The starting design is a 73-residue minibinder that lays two helices across the strands and loops of its target, a DKNYY domain-containing protein from Stenotrophomonas.

Target sequence: MPWQKISELPDQRFVGPYGIEFWRIHKGQVFHQGRLLRKADAASFEFISAHYFVARDAPAVYHARTRLPAIDRDSFRQRGGYWRDRRNTAAGA

Starting binder sequence: MKLSKRQEQMIRFSLDVRATQKIDAMADEAARKAEAAGLSEEEIRKVYAEVLNRQMERNAAMSTEEIAAWLAE

Folding the sequences together gives this model.
Amino acid sequence: MPWQKISELPDQRFVGPYGIEFWRIHKGQVFHQGRLLRKADAASFEFISAHYFVARDAPAVYHARTRLPAIDRDSFRQRGGYWRDRRNTAAGA
Amino acid sequence: MKLSKRQEQMIRFSLDVRATQKIDAMADEAARKAEAAGLSEEEIRKVYAEVLNRQMERNAAMSTEEIAAWLAE
Repeated sequence: MPWQKISELPDQRFVGPYGIEFWRIHKGQVFHQGRLLRKADAASFEFISAHYFVARDAPAVYHARTRLPAIDRDSFRQRGGYWRDRRNTAAGA
Repeated sequence: MKLSKRQEQMIRFSLDVRATQKIDAMADEAARKAEAAGLSEEEIRKVYAEVLNRQMERNAAMSTEEIAAWLAE
């Protein structure tokens, strides 16, 4: 699944269904549906367009507004209908 | 048995995925009802966004255990 950097999108924003702005970088800060993600690193922040609530930056994985820094962000991926990192499996869709 | 912080966050992530699938279905249902009632496209979009945002904020404030209980209903 390809990760996309918000910083590389036109106008540094991602608009999803019904015209809803799900991700935006404004003045170096990352927003999810208008709410500031205080600890997010805008330069490294990326999401998956097919699962646009799923994101990560250099230190952490995110689901929408929830920051999950203990998940291994480099090995984190969807596999066999589940989201997992190298050591554990979490149930997905 | 005590779960590691990483295991707890993987469980939280998986519950959030399932919860947002349910939340999106709720917002989509509200949008479809608005469409059937003859509301404008702009009003339909506002209905979808309102339900989605409200439910996403509730979900973010919920504990992992509360989310699991809500999904089991």

On binder helix 1, Phe13 sits among target Val54, Val61, His63, Leu68, Phe76 and Trp83. Helix 2 runs past target Tyr18, Ile20, Phe53 and Arg65. All structures and binding effects here are computed rather than measured, and may be mistaken. Each mutant is made from and compared with the baseline, the best binder so far.

What happens to affinity for the target when Asn53 to Phe is introduced into the binder?

Result: Predicted affinity holds steady. This helix 2 position trades a hydrogen bond to target Gln33 for packing against target Ile20 and Gln33, perhaps an even exchange. Asn53 stays.

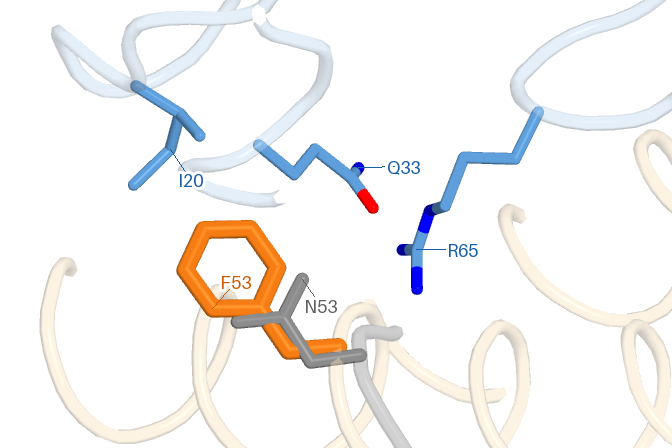
Asn53 to Phe beside target Ile20, Gln33 and Arg65, with the old side chain gray, the new one orange and target residues blue. Throughout, dashed lines are the polar contacts of just the one model drawn; the description keeps to bonds found in a majority of the models.

What happens to binding when the binder carries Met56 to Arg?

Result: Predicted binding deteriorates. Arginine on helix 2 keeps methionine's contact with target Phe53 and adds a hydrogen bond to target Gln33, but binder Thr20 stops packing against target His63. A charge may be unwelcome beside the phenyl ring. Met56 stays.

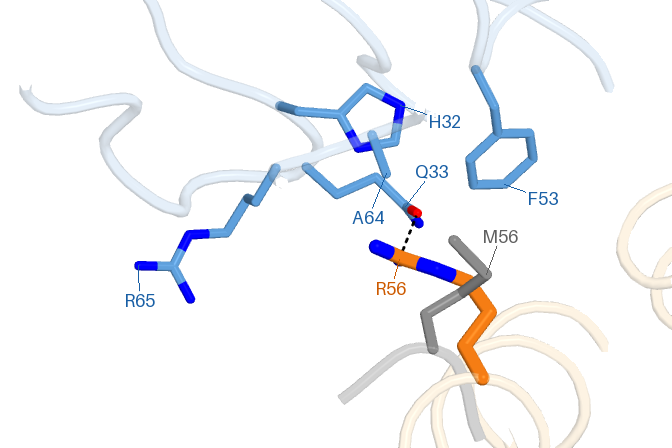
Met56 to Arg, with target Gln33, Phe53 and Arg65.

Does Thr20 to Ser weaken the interaction between binder and target?

Result: No, the modelled interaction tightens, and Ser20 enters the baseline. Losing a methyl group on helix 1 ends the packing against target His63 but preserves the hydrogen bond to it and the contact with target Phe53. The smaller residue may fit more comfortably. Binder Asp24 also gains a hydrogen bond to target Tyr52, though it did so in the weaker Arg56 mutant too.

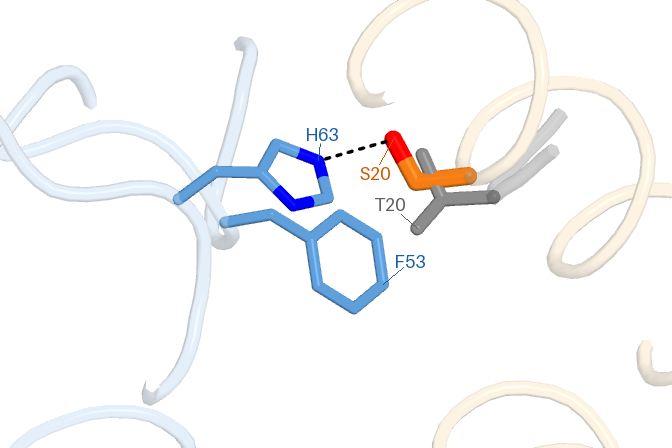
Thr20 to Ser, with target Phe53 and His63.

Is the Gln9 to Ser mutant worth synthesizing for tighter binding?

Result: No, it is predicted to bind far worse. Glutamine reaches from helix 1 to target Leu68, Ala70 and Ile71 and hydrogen-bonds to the Ala70 backbone. Serine, apparently too short, retains only Ile71, and binder Lys5 also loses target Ala70. Gln9 stays.

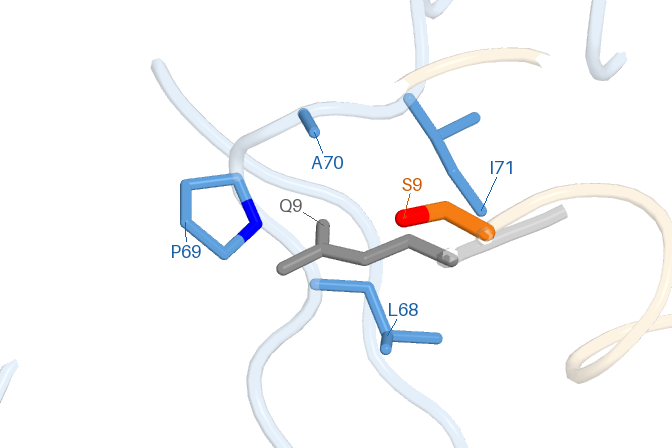
Gln9 to Ser, with target Leu68, Ala70 and Ile71.

What happens to affinity when Ala60 to Glu is introduced?

Result: Predicted affinity rises, and Glu60 is carried forward. Alanine has no lasting contact, whereas glutamate extends from helix 2 to form a salt bridge with target Arg65. Charge pairing may help, as may new contacts of binder Leu52 with target Gln33 and binder Glu57 with target Arg35.

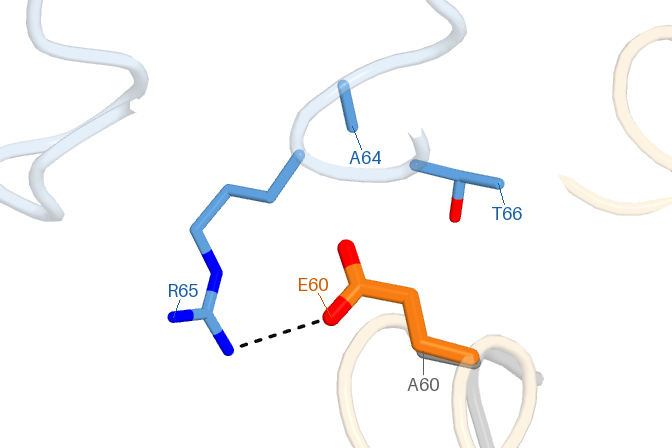
Ala60 to Glu, with target Ala64, Arg65 and Thr66.

What happens to binding when the binder carries both Val17 to Gln and Asp24 to Leu?

Result: Predicted binding improves, and both helix 1 mutations join the baseline. Valine only grazes the target, while glutamine hydrogen-bonds to target His51 and His63. Leucine replaces aspartate's hydrogen bond to target Tyr52 with nonpolar contact against target Tyr52 and Phe53. Because they arrive together, neither can be credited alone.

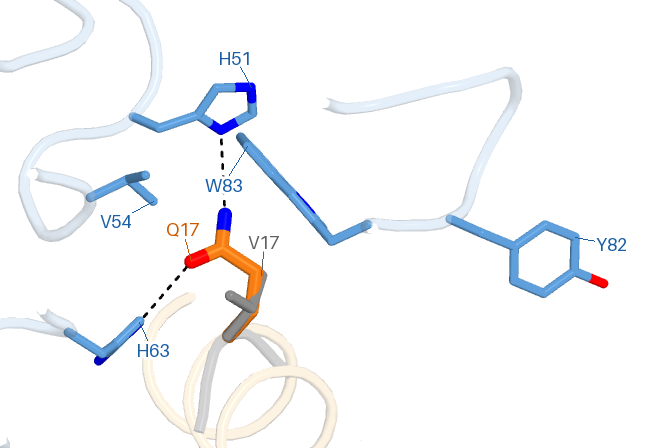
Val17 to Gln, with target His51, Val54 and His63.

Does Asp16 to Trp weaken the interaction?

Result: Yes, the modelled interaction weakens. Either helix 1 side chain rests against target His63, but with tryptophan present, binder Ser20 loses its hydrogen bond to that histidine. The bulky ring may disturb this polar arrangement. Asp16 stays.

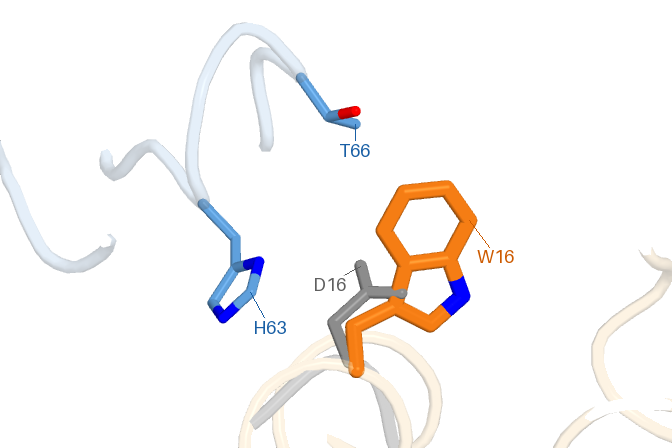
Asp16 to Trp, with target His63 and Thr66.

Is Arg6 to Gln worth making if the goal is tighter binding?

Result: Probably not; predicted binding is unchanged. Arginine on helix 1 forms a salt bridge with target Asp85 but lies near positively charged target Arg86. Glutamine hydrogen-bonds to Asp85 instead, so lost attraction and relieved repulsion may cancel. Arg6 stays.

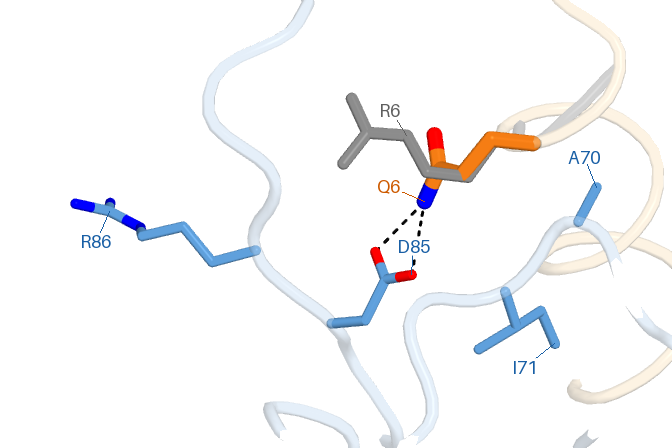
Arg6 to Gln, with target Ala70, Asp85 and Arg86.

What happens to affinity when Gln17 to Asp is introduced?

Result: Computed affinity holds steady. Hydrogen bonds to target His51 and His63 give way to one with target Trp83, while binder Asp16 gains a backbone hydrogen bond with target His63. The new bonds plausibly compensate. Gln17 stays.

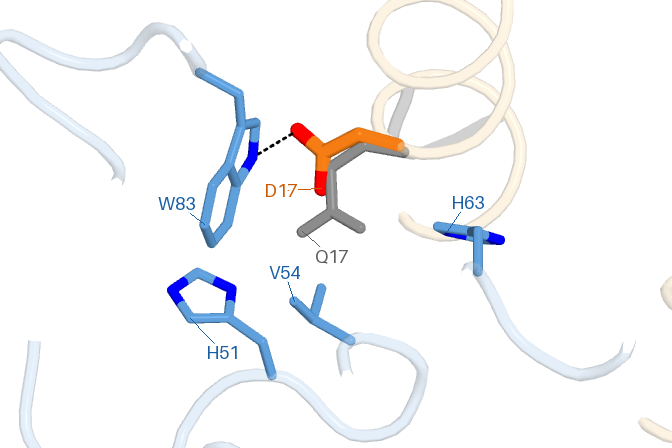
Gln17 to Asp, with target His51, His63 and Trp83.

What happens to binding when the binder carries Ile44 to Phe?

Result: Binding is expected to stay level. Both side chains lean from helix 2 onto target Tyr18, and the aromatic ring finds no additional partner. Ile44 stays.

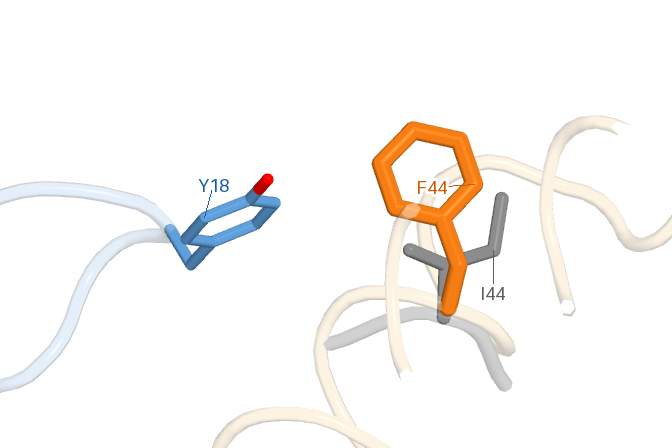
Ile44 to Phe, with target Tyr18.

Do Asp28 to Leu and Glu60 to Arg together weaken the interaction?

Result: No, the predicted interaction is essentially unaffected, and neither is kept. Leucine on helix 1 settles against target Tyr18, which aspartate hardly reaches. Glu60 only skims target Arg65 in this baseline; arginine touches it, bringing like charges close, while binder Glu57 gains a salt bridge to it. These effects may be small or may offset each other.

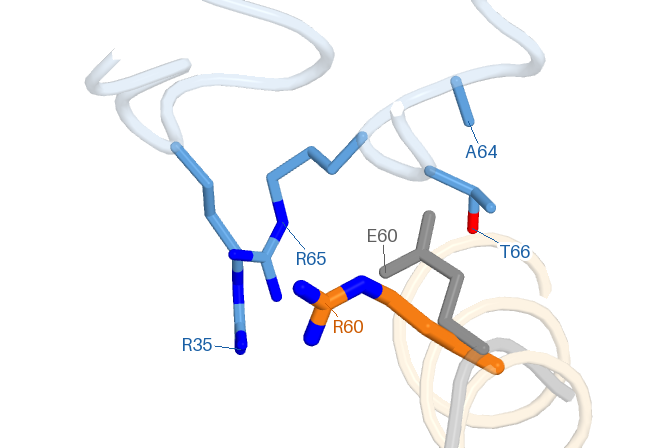
Glu60 to Arg, with target Arg35 and Arg65.

Is Ser20 to Met worth synthesizing for tighter binding?

Result: No, it is predicted to bind worse. Methionine touches target Phe53 and His63 but gives up the hydrogen bond to His63. Binder Gln17 also loses its bond to target His51, and binder Leu24 and Glu57 lose packing against target Tyr52 and Arg35, respectively. Together with threonine's showing, this suggests limited room. Ser20 stays.

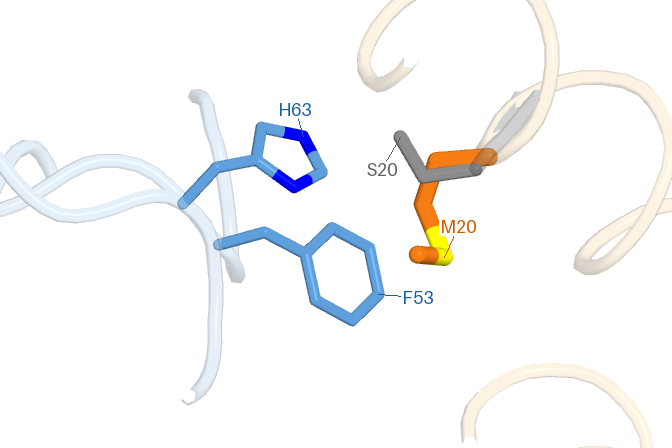
Ser20 to Met, with target Phe53 and His63.

What happens to affinity when Phe13 to Arg and Met56 to Ala are introduced together?

Result: Predicted affinity falls sharply, and neither is kept. Arginine touches target Leu68, Ile71 and Phe76 but loses phenylalanine's contacts with target Val54, Val61, His63 and Trp83. Alanine scarcely reaches target Phe53, and binder Met10 loses target Phe76 and Arg84. A charge in a largely hydrophobic pocket is a likely cost, though the two mutations' effects cannot be separated.

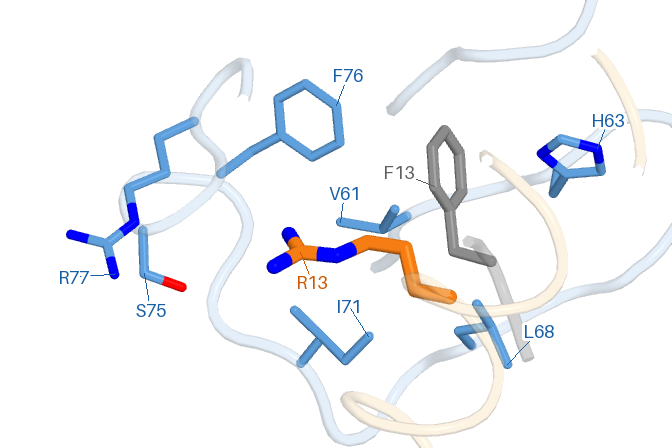
Phe13 to Arg, with target Val61, His63, Leu68, Ile71 and Phe76.

What happens to binding when the binder carries Ala49 to Phe?

Result: Modelled binding stays level. The ring extends from helix 2 onto target Ile20, which alanine only brushes, but binder Asn53 loses its hydrogen bond to target Gln33, possibly cancelling any gain. Ala49 stays.

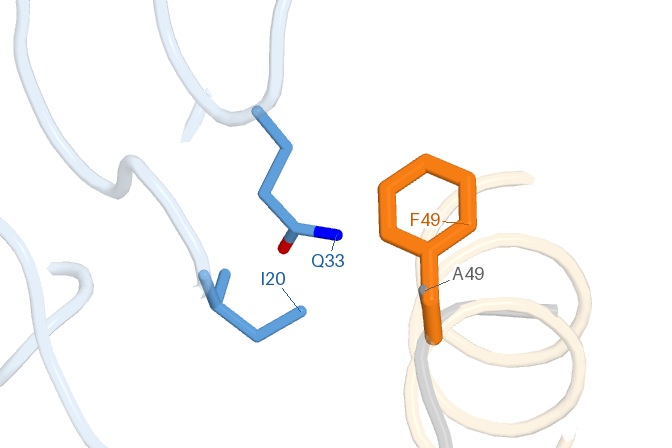
Ala49 to Phe, with target Ile20 and Gln33.

Does Glu57 to Tyr weaken the interaction?

Result: No, the computed interaction is about the same. Tyrosine on helix 2 still lies against target Arg35 but forms no salt bridge, and binder Gln17 loses packing against target His63. The charge pair appears replaceable. Glu57 stays.

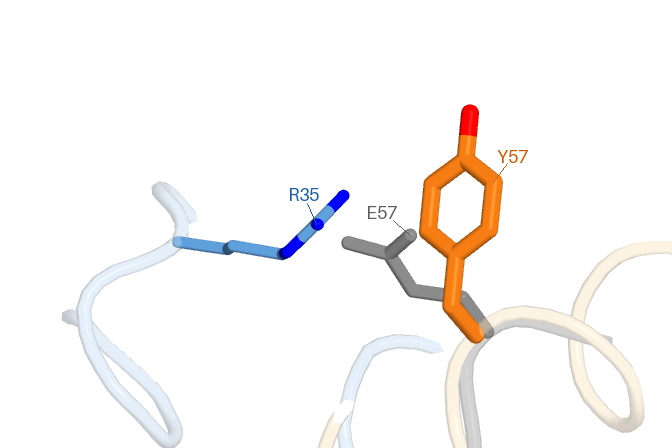
Glu57 to Tyr, with target Arg35.

Is Glu60 to Ala worth making for tighter binding?

Result: Probably not; predicted binding is unchanged. Neither residue makes much contact with target Arg65 here, which may explain why undoing an earlier gain costs nothing evident. Binder Glu57 loses packing against target Arg35, while binder Arg6 picks up target Arg87. Glu60 stays.

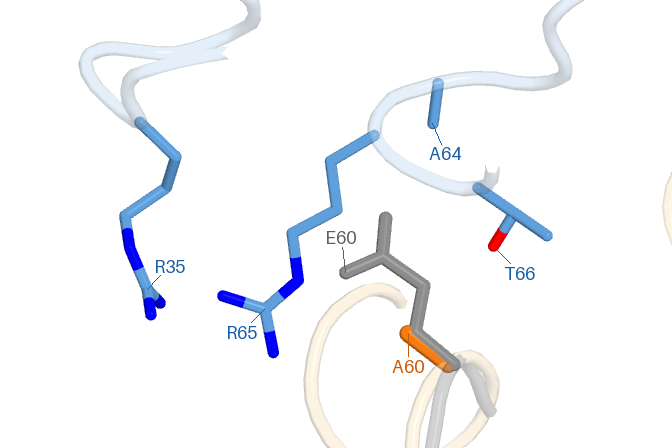
Glu60 to Ala, with target Arg35 and Arg65.

What happens to affinity when Arg45 to Gly is introduced?

Result: Predicted affinity holds steady. Removing this helix 2 side chain nearly ends its contact with target Tyr18, while binder Ala49 comes against target Ile20, perhaps making up the difference. Arg45 stays.

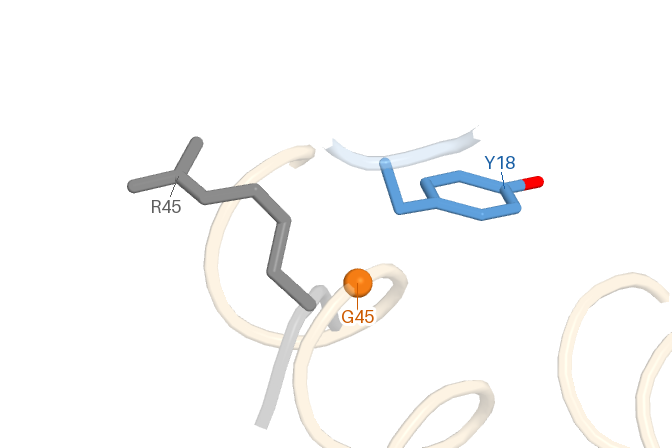
Arg45 to Gly, with target Tyr18.

What happens to binding when the binder carries Gln17 to Met?

Result: Binding is expected to stay level. Methionine exchanges glutamine's hydrogen bonds for packing against target His51, Val54, His63 and Trp83, and binder Asp16 gains a backbone hydrogen bond with target His63. The site seems to accept polar and nonpolar contact alike. Gln17 stays.

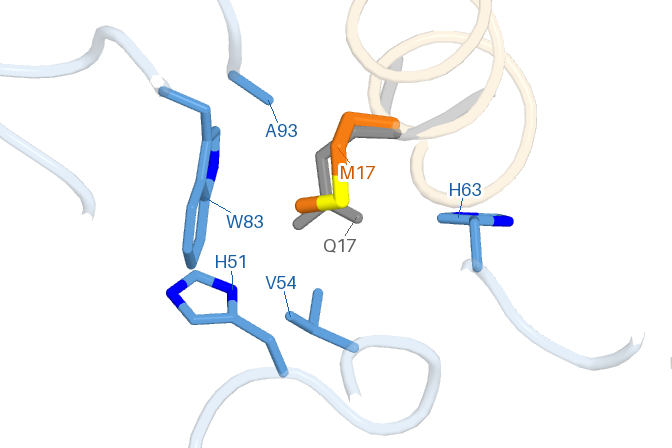
Gln17 to Met, with target His51, Val54, His63 and Trp83.

Does Glu57 to Asp weaken the interaction?

Result: No, the predicted interaction is essentially unaffected. The shorter acid forms salt bridges with target Arg35 and Arg65 but loses glutamate's packing against Arg35. As with tyrosine, altered charge pairing seems to matter little here. Glu57 stays.

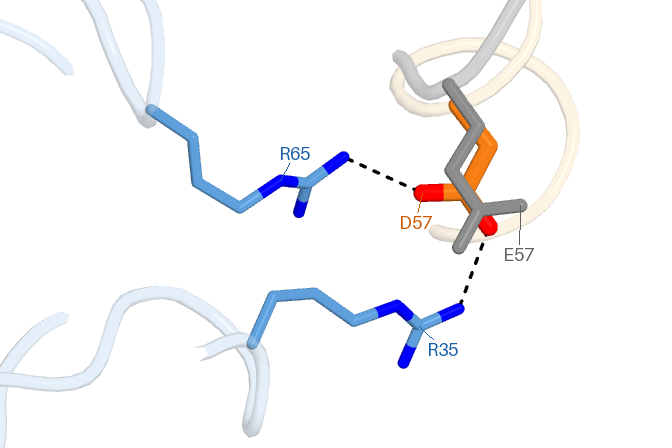
Glu57 to Asp, with target Arg35 and Arg65.

The best design overall carries Val17 to Gln, Thr20 to Ser, Asp24 to Leu and Ala60 to Glu. It is predicted to bind far better than the starting design, and its interface is modelled with confidence.

Final binder sequence: MKLSKRQEQMIRFSLDQRASQKILAMADEAARKAEAAGLSEEEIRKVYAEVLNRQMERNEAMSTEEIAAWLAE

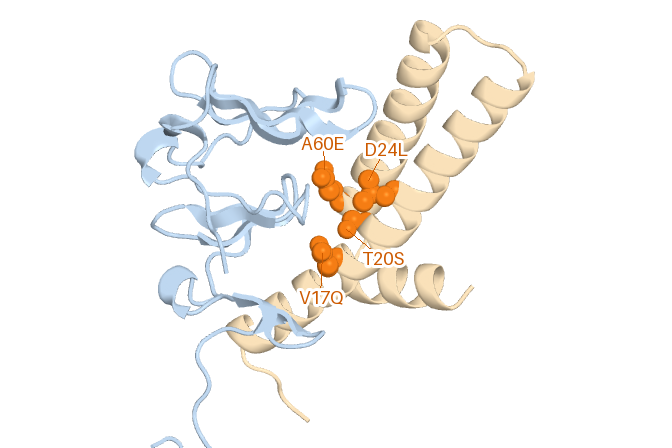
The final complex, with the target pale blue, the binder pale orange and side chains that differ from the start as orange spheres.

Against this target, the predictions favor a helix 1 with a long polar Gln9 reaching the backbone of target Ala70, and a small Ser20 hydrogen-bonding to target His63. They also favor hydrophobic side chains at binder Phe13, in the pocket around target Phe76 and Trp83, and binder Met56, against target Phe53, although Phe13 is only ever changed alongside Met56. Binder Gln17 and Leu24 are favored as a pair, with aspartate or methionine serving about equally at position 17.

Binder positions 6, 45 and 57 tolerate the replacements tried, the benefit of Glu60 seems to depend on its surroundings, and phenylalanine at 44, 49 or 53 brings no predicted gain. The predictions argue against shortening Gln9, adding bulk at binder positions 16 or 20 beside target His63, and placing arginine at the hydrophobic contacts.